# A minibinder against a Heimdallarchaeota flavodoxin domain

The target was a flavodoxin domain-containing protein from Candidatus Heimdallarchaeota archaeon.

Target sequence: MKVWIVHDSQLGNGEKLAKTLGKTFEKDMEVNIGHVKKIDPAKVVADSPDIVVVGAAVRAFMTSFASKKWIRQLHKELQKANKAIKFGVTFLTHVMKEEWIQGRGKRLNKLLRKSPTIVNTYSECLYGKVVAPEGPFEDNVLGDVEKHAAEIHKLSKKK

Starting binder: MRRRRRLSEEEMEREMRRELRYYPLFFGEEVEENYRELVDDDEDIDEEELLAFAIMMRILRQQ

Modelled complex:
């Protein structure tokens, strides 16, 4: 099985969260990690991954436009190739209060979940709250990410 | 107070100005580039993000 993880990290938080997810998957999967500005969605489509993970930073209350653009182009490339990805996952890195971030997570997850290209996504966006823009993650964030990664891995193996 | 969700525009602007210290030039370029996509794209546009965008444009215009 193969996983592509892309993110729009500028200060390292999104990359660190992506690597944390990757550690769980790489136990028995090929894991590729890259930046949305360096990895063309067409390359990911050609690679035919079983799982795609898209991370976005929320900066000044605005979800990464680059990550959202990447998702839209991914769907276009999947449709063009007449391909689908079996399972999708989203994550956000942010400094916001939890009650303020939930809407953004739902919308990002909804953007990734699209019939027929990516019909199944993990039920929730993963949240990487940081203490400050340069980090670190709040306590338990990466541990919770590891727990979600194990659940995602289990779900992705079901037919 | 029960469930409080809303930030005032003043609170949002204060926090946005704090974050600009980490991303000074990038925000200007990213906001200008993505303004056209927000206008031309009918993708789910969040009213909170639109407000944040409007505040950011005002901040950058004051530069």
């Amino acid at each position: 099985m193969k996983v592509w993880i892309v993110h729009d990290s500028q200060l390292g938080n999104g990359e660190k969260l992506a690597k944390t997810l990757g550690k769980t998957f790489e136990k028995d999967m090929e894991v590729n990690i890259g930046h949305v500005k360096k990895i063309d969605p067409a390359k990911v489509v050609a690679d035919s991954p079983d799982i795609v993970v898209v991370g976005a930073a929320v900066r000044a209350f605005m979800t990464s436009f680059a990550s959202k653009k990447w998702i839209r182009q991914l769907h276009k490339e999947l449709q063009k190739a007449n391909k689908a990805i079996k399972f999708g996952v989203t994550f956000l890195t942010h400094v916001m209060k939890e009650e303020w971030i939930q809407g953004r997570g739902k919308r990002l997850n909804k953007l990734l979940r699209k019939s027929p290209t990516i019909v199944n996504t993990y039920s929730e966006c993963l949240y990487g709250k940081v203490v400050a823009p340069e980090g670190p993650f709040e306590d338990n964030v990466l541990g919770d990410v590891e727990k979600h990664a194990a659940e995602i891995h289990k779900l992705s193996k079901k037919k | 107070m029960r469930r409080r969700r809303r930030l005032s525009e003043e609170e949002m602007e204060r926090e946005m100005r704090r974050e600009l210290r980490y991303y000074p030039l990038f925000f200007g370029e990213e906001v200008e580039e993505n303004y056209r996509e927000l206008v031309d794209d009918d993708e789910d546009i969040d009213e909170e993000e639109l407000l944040a965008f409007a505040i950011m444009m005002r901040i950058l215009r004051q530069q």

All structures and binding verdicts here came from computation, with the verdicts resting on interface scores rather than experiments.

## The aromatic patch and the surface around target R59

The first design, L7->V/I45->M, was superior to the starting binder by the score and became the template. Binder V7 covered target F61 and W100 as leucine had, while M45 brushed target F65, K68 and R107, where isoleucine had made no lasting contact. Binder E11 also reached target W100. Broader packing may have helped, though neither mutation was tested alone.

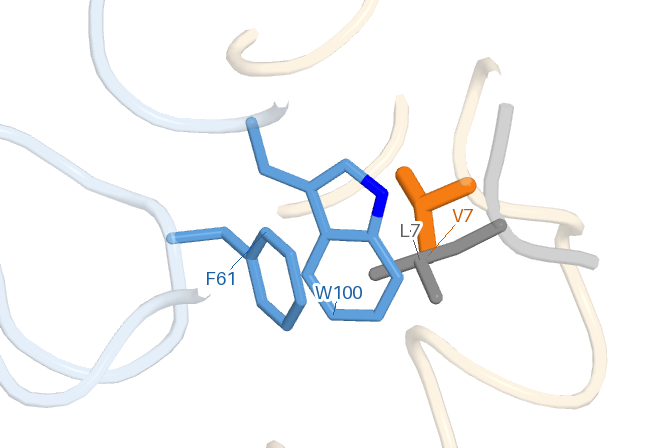
Binder L7->V beside target F61 and W100, with the old side chain gray, the new one orange and target residues blue. These views use one predicted model apiece and draw its polar contacts as dashes; the text follows the consensus of the predictions, so the two can differ.

Y23->H/E29->K/E30->D was predicted to bind more weakly than the template. Binder H23 kept target L11 and P133 but left R59. The shorter D30 lost the glutamate's salt bridge to target R59 and its hydrogen bond to the F65 backbone. Binder position 29 stayed off the interface.

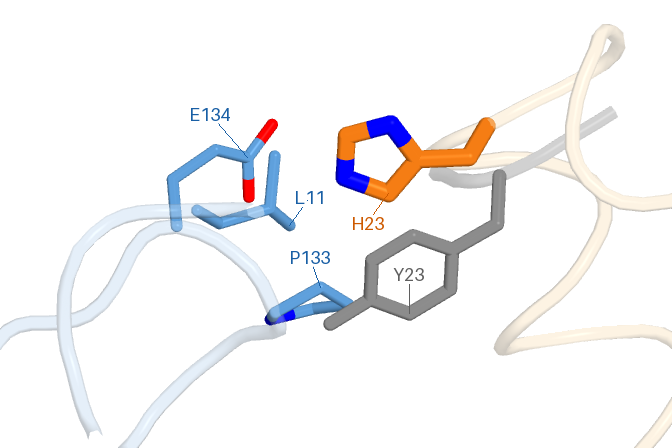
Binder Y23->H with target L11, P133 and E134, the old binder overlaid on the new pose.

Y23->H/E30->D was also inferior by the score, so the loss did not require the mutation at 29. Binder H23 now lay against target R59 and M62, abandoning L11 and P133, and D30 paired with target K37. In neither design did histidine span the surface that tyrosine had covered.

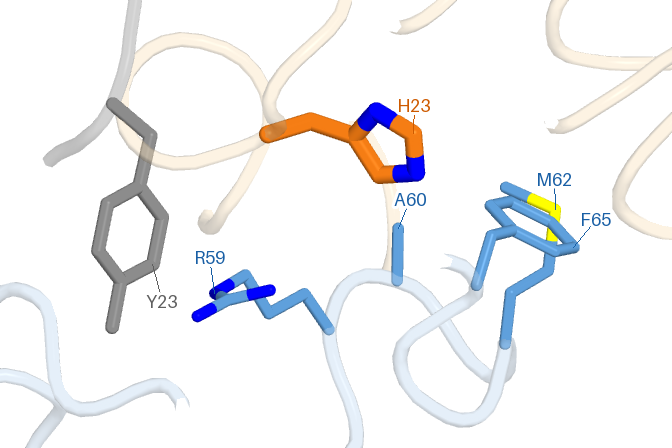
Binder Y23->H with target R59, A60, M62 and F65, the old binder overlaid on the new pose.

Weaker binding was predicted for M12->V/M45->D. Binder V12 still met target F61, and D45 gained a backbone hydrogen bond to target R107. However, binder V7 left target F61 and binder D44 lost its salt bridge to target R72, which may have outweighed that gain.

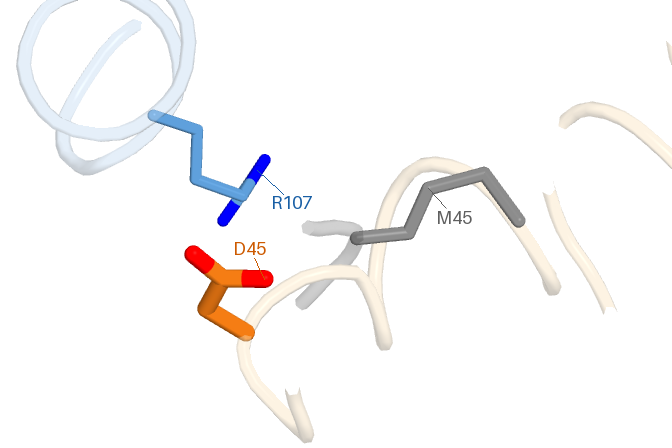
Binder M45->D beside target R107, the old binder overlaid on the new pose.

F27->L/D40->M was predicted to bind more tightly and became the template. Binder F27 had rested on target R59, A60 and M62, whereas leucine only grazed the first two. Binder E19 and F26 now packed against target R59, perhaps because the smaller side chain let its neighbors settle. Binder position 40 made no stable contact before or after, but an indirect contribution remained possible.

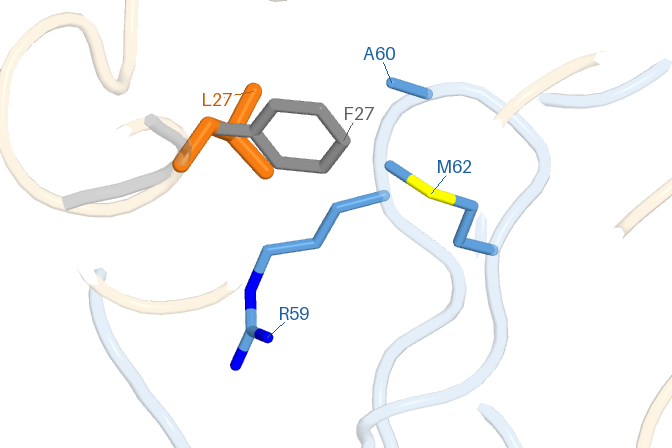
Binder F27->L with target R59, A60 and M62.

M16->F/Y23->G was far inferior by the score. Binder F16 retained target A60 but lost F61. Glycine removed the ring with which binder Y23 had covered target Q10, L11, R59 and P133, leaving only a glancing contact with R59. Two packing sites thus thinned at once.

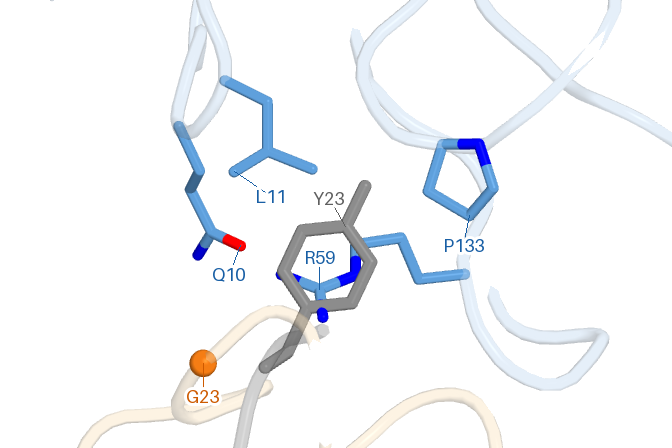
Binder Y23->G with target Q10, L11, R59 and P133.

For R4->L/Y23->R/D42->A, the prediction was weaker binding. Binder L4 reached target E99, while A42 lost a faint contact with target R107. Binder R23 still lay on target L11 and R59, but brought its positive charge close to R59, where repulsion was a plausible cost.

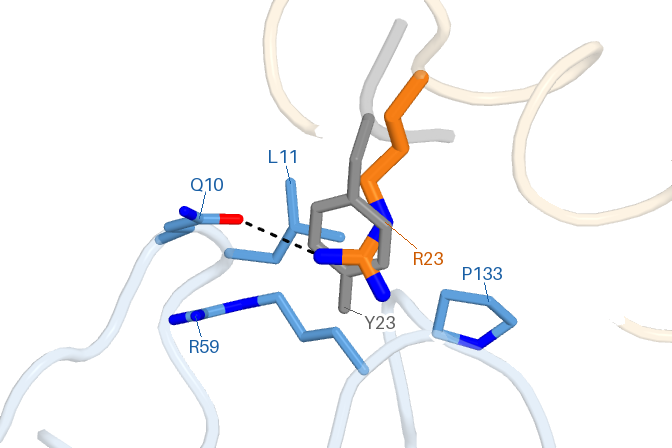
Binder Y23->R with target Q10, L11, R59 and P133.

M12->I/E19->W/D42->Q was predicted to bind much more weakly. Binder I12 kept target F61, and Q42 made no lasting contact. Binder W19 spread over target R59, A60, V95 and P133, but gave up the glutamate's hydrogen bond to the A60 backbone. The extra surface apparently could not make up for a polar anchor.

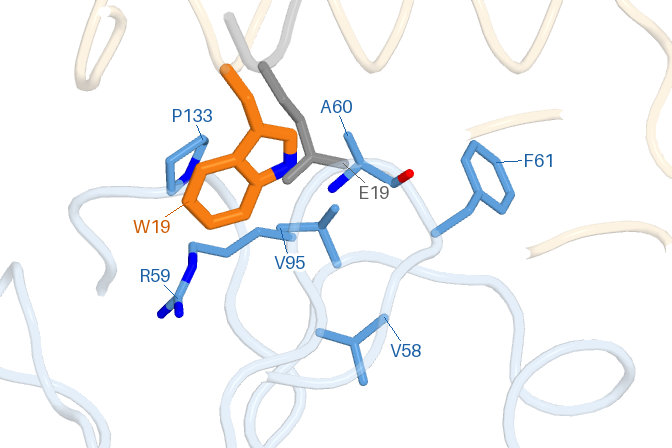
Binder E19->W among target V58, R59, A60, F61, V95 and P133.

## The basic helices and the target's 59–65 segment

M12->R/E33->D/E37->W scored as far inferior, and its complex could not be modelled reliably. In the template, binder M12 had packed on target F61, while binder E33 had skimmed target K69 and E37 had formed a salt bridge with it. Putting a charge at a nonpolar contact or removing that ion pair could have been costly, but no new contacts were available to judge by.

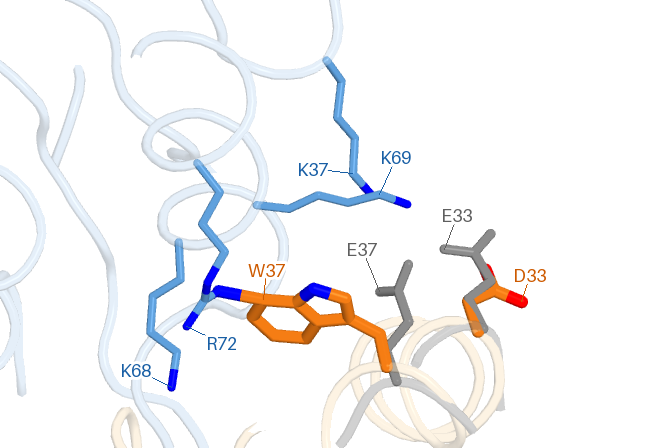
Binder E37->W and E33->D with target K37, K68, K69 and R72.

Much weaker binding was also predicted for Y23->Q/N34->S. Binder Q23 held none of the tyrosine's contacts. Binder S34 stayed against target F65 but lost the hydrogen bond to K69, probably because serine was too short.

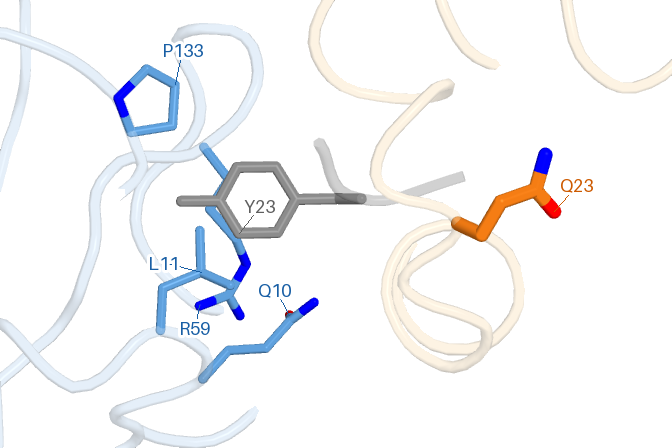
Binder Y23->Q with target Q10, L11, R59 and P133.

By the score, E43->R/E49->A was far inferior. Binder R43 lost the backbone hydrogen bond to target R107. Binder E49 had hydrogen-bonded to target T63, including its backbone, and packed on R104; alanine only grazed R104. The binder also shifted, consistent with the loss of an anchor.

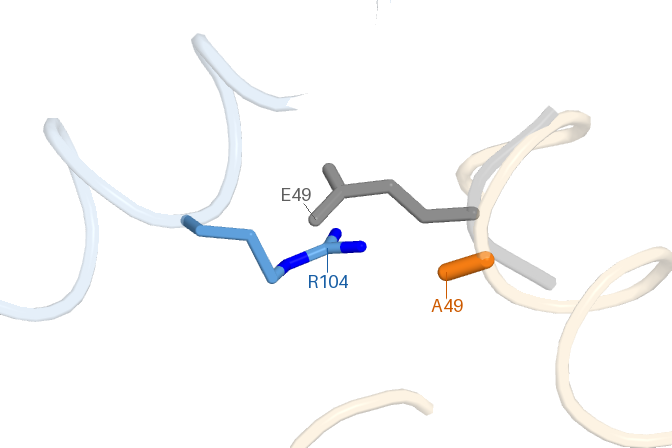
Binder E49->A beside target R104, the old binder overlaid on the new pose.

E30->Y/L38->F was predicted to bind far more weakly. Binder Y30 packed on target R59, M62 and S64 and hydrogen-bonded to the backbones of the latter two, but forfeited the R59 salt bridge. Binder F38 scarcely reached target F65, on which leucine had packed. Binder E19 and Y23 also stopped packing on target R59, suggesting that the added bulk disturbed the fit.

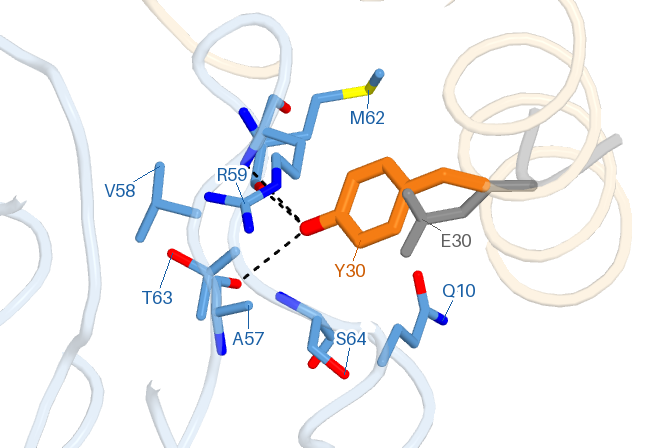
Binder E30->Y with target residues including R59, M62 and S64, the old binder overlaid on the new pose.

## Target W100, R104 and F65

The E15->K/E43->D design was inferior by the score. Binder D43 preserved the backbone hydrogen bond to target R107. Binder K15 kept target F61 but lost W100, and binder V7 left target F61, so reduced coverage of these rings was a possible cause.

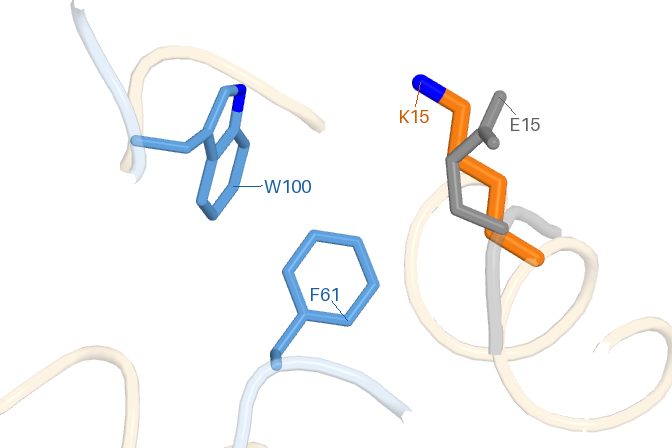
Binder E15->K beside target F61 and W100.

A large drop in predicted binding followed E49->A/M56->Y. Binder Y56 lay on target M62 as methionine had, while A49 again lost the hydrogen bonds to target T63. Two large losses sharing this mutation pointed to binder E49, although it was never changed alone.

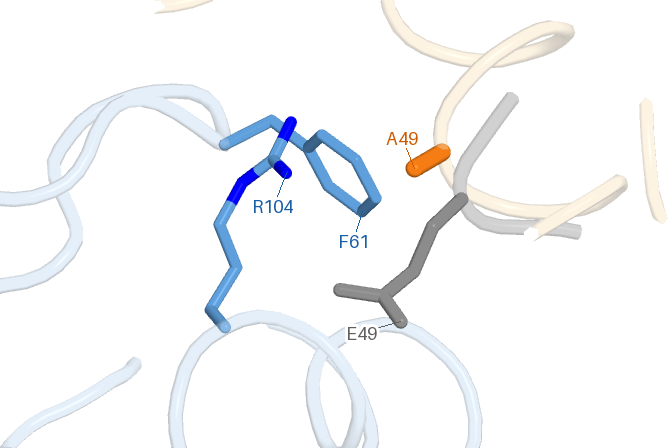
Binder E49->A with target F61 and R104, the old binder overlaid on the new pose.

E11->F/E48->Y was predicted to bind more weakly. Binder F11 merely exchanged a light touch on target W100 for one on F61. Binder Y48 packed on target W100 at the expense of the glutamate's salt bridge to R104. Binder D46 took up that pairing, but binder E49 lost a hydrogen bond to target T63, so the polar network may have suffered overall.

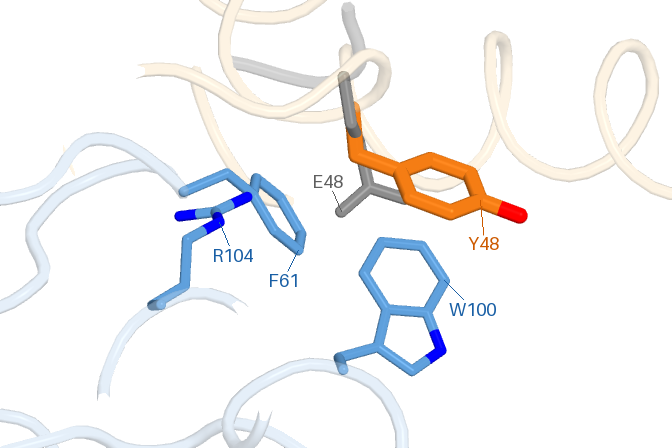
Binder E48->Y with target F61, W100 and R104.

The score marked E11->Q/E30->K as inferior. Binder Q11 sat more firmly on target W100, but K30 lost the glutamate's contacts with target R59 and F65. As with aspartate and tyrosine at this position, the R59 salt bridge disappeared, and lysine may also have been repelled.

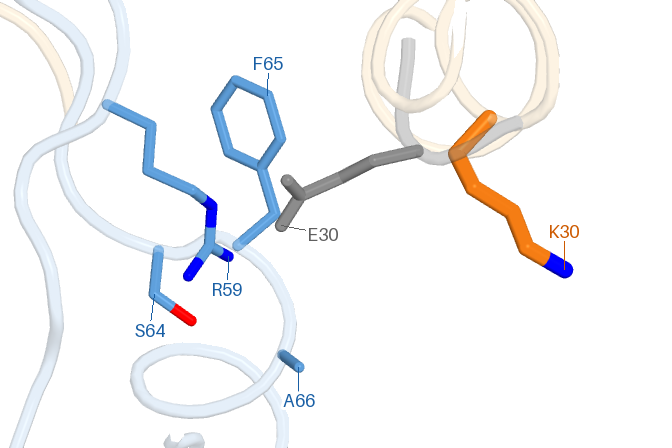
Binder E30->K with target R59, S64, F65 and A66.

G28->K/L38->V/D41->N was predicted to bind more tightly and was kept. Binder V38 packed on target F65 as leucine had, and binder positions 28 and 41 had no lasting target contact before or after. Binder E30 even lost its hydrogen bond to the target F65 backbone. The contacts did not explain the improvement.

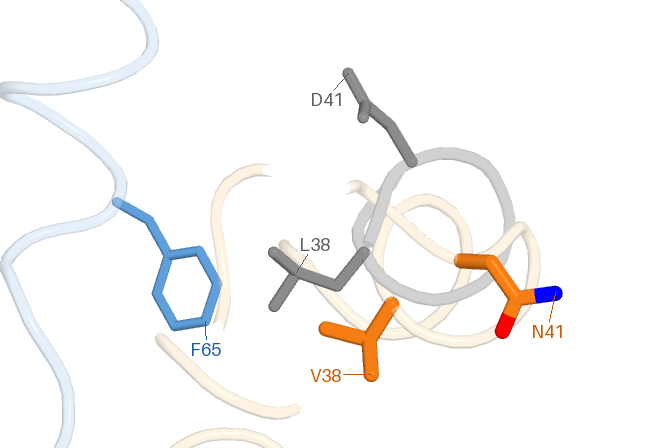
Binder L38->V and D41->N with target F65.

## The interface as a whole

That design was the best overall, far superior to the starting binder by the score and with a confidently predicted interface. It carried L7->V/F27->L/G28->K/L38->V/D40->M/D41->N/I45->M.

Final binder: MRRRRRVSEEEMEREMRRELRYYPLFLKEEVEENYREVVMNDEDMDEEELLAFAIMMRILRQQ

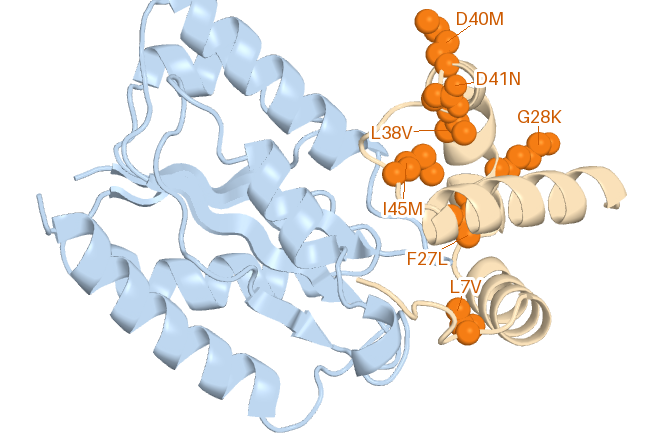
The final complex, with the target pale blue, the binder pale orange and side chains differing from the start as orange spheres.

Because mutations always came in groups, preferences at single positions remained inferences. The predictions favored nonpolar cover for the target's exposed hydrophobic residues: binder V7, M12 and M16, helped by E15, on target F61; binder V38 and M45 on target F65; and binder F53 and M56 on target M62. They also favored tyrosine at binder position 23, spanning target L11, R59 and P133, since every design replacing it was inferior by the score.

Around this packing, the predictions favored acidic and hydrogen-bonding side chains. Binder E19 and E49 anchored the target backbone at A60 and T63. Binder N34 and E37 engaged target K69, binder D42 and D44 paired with target R72, and binder E48 paired with target R104. Glutamate was also the preferred residue at binder position 30.

The predictions argued against placing positive charge near target R59, shortening polar anchors, or trading them for large aromatic rings. They favored modest aliphatic side chains at binder positions 7, 27 and 38, with the surrounding anchors left in place.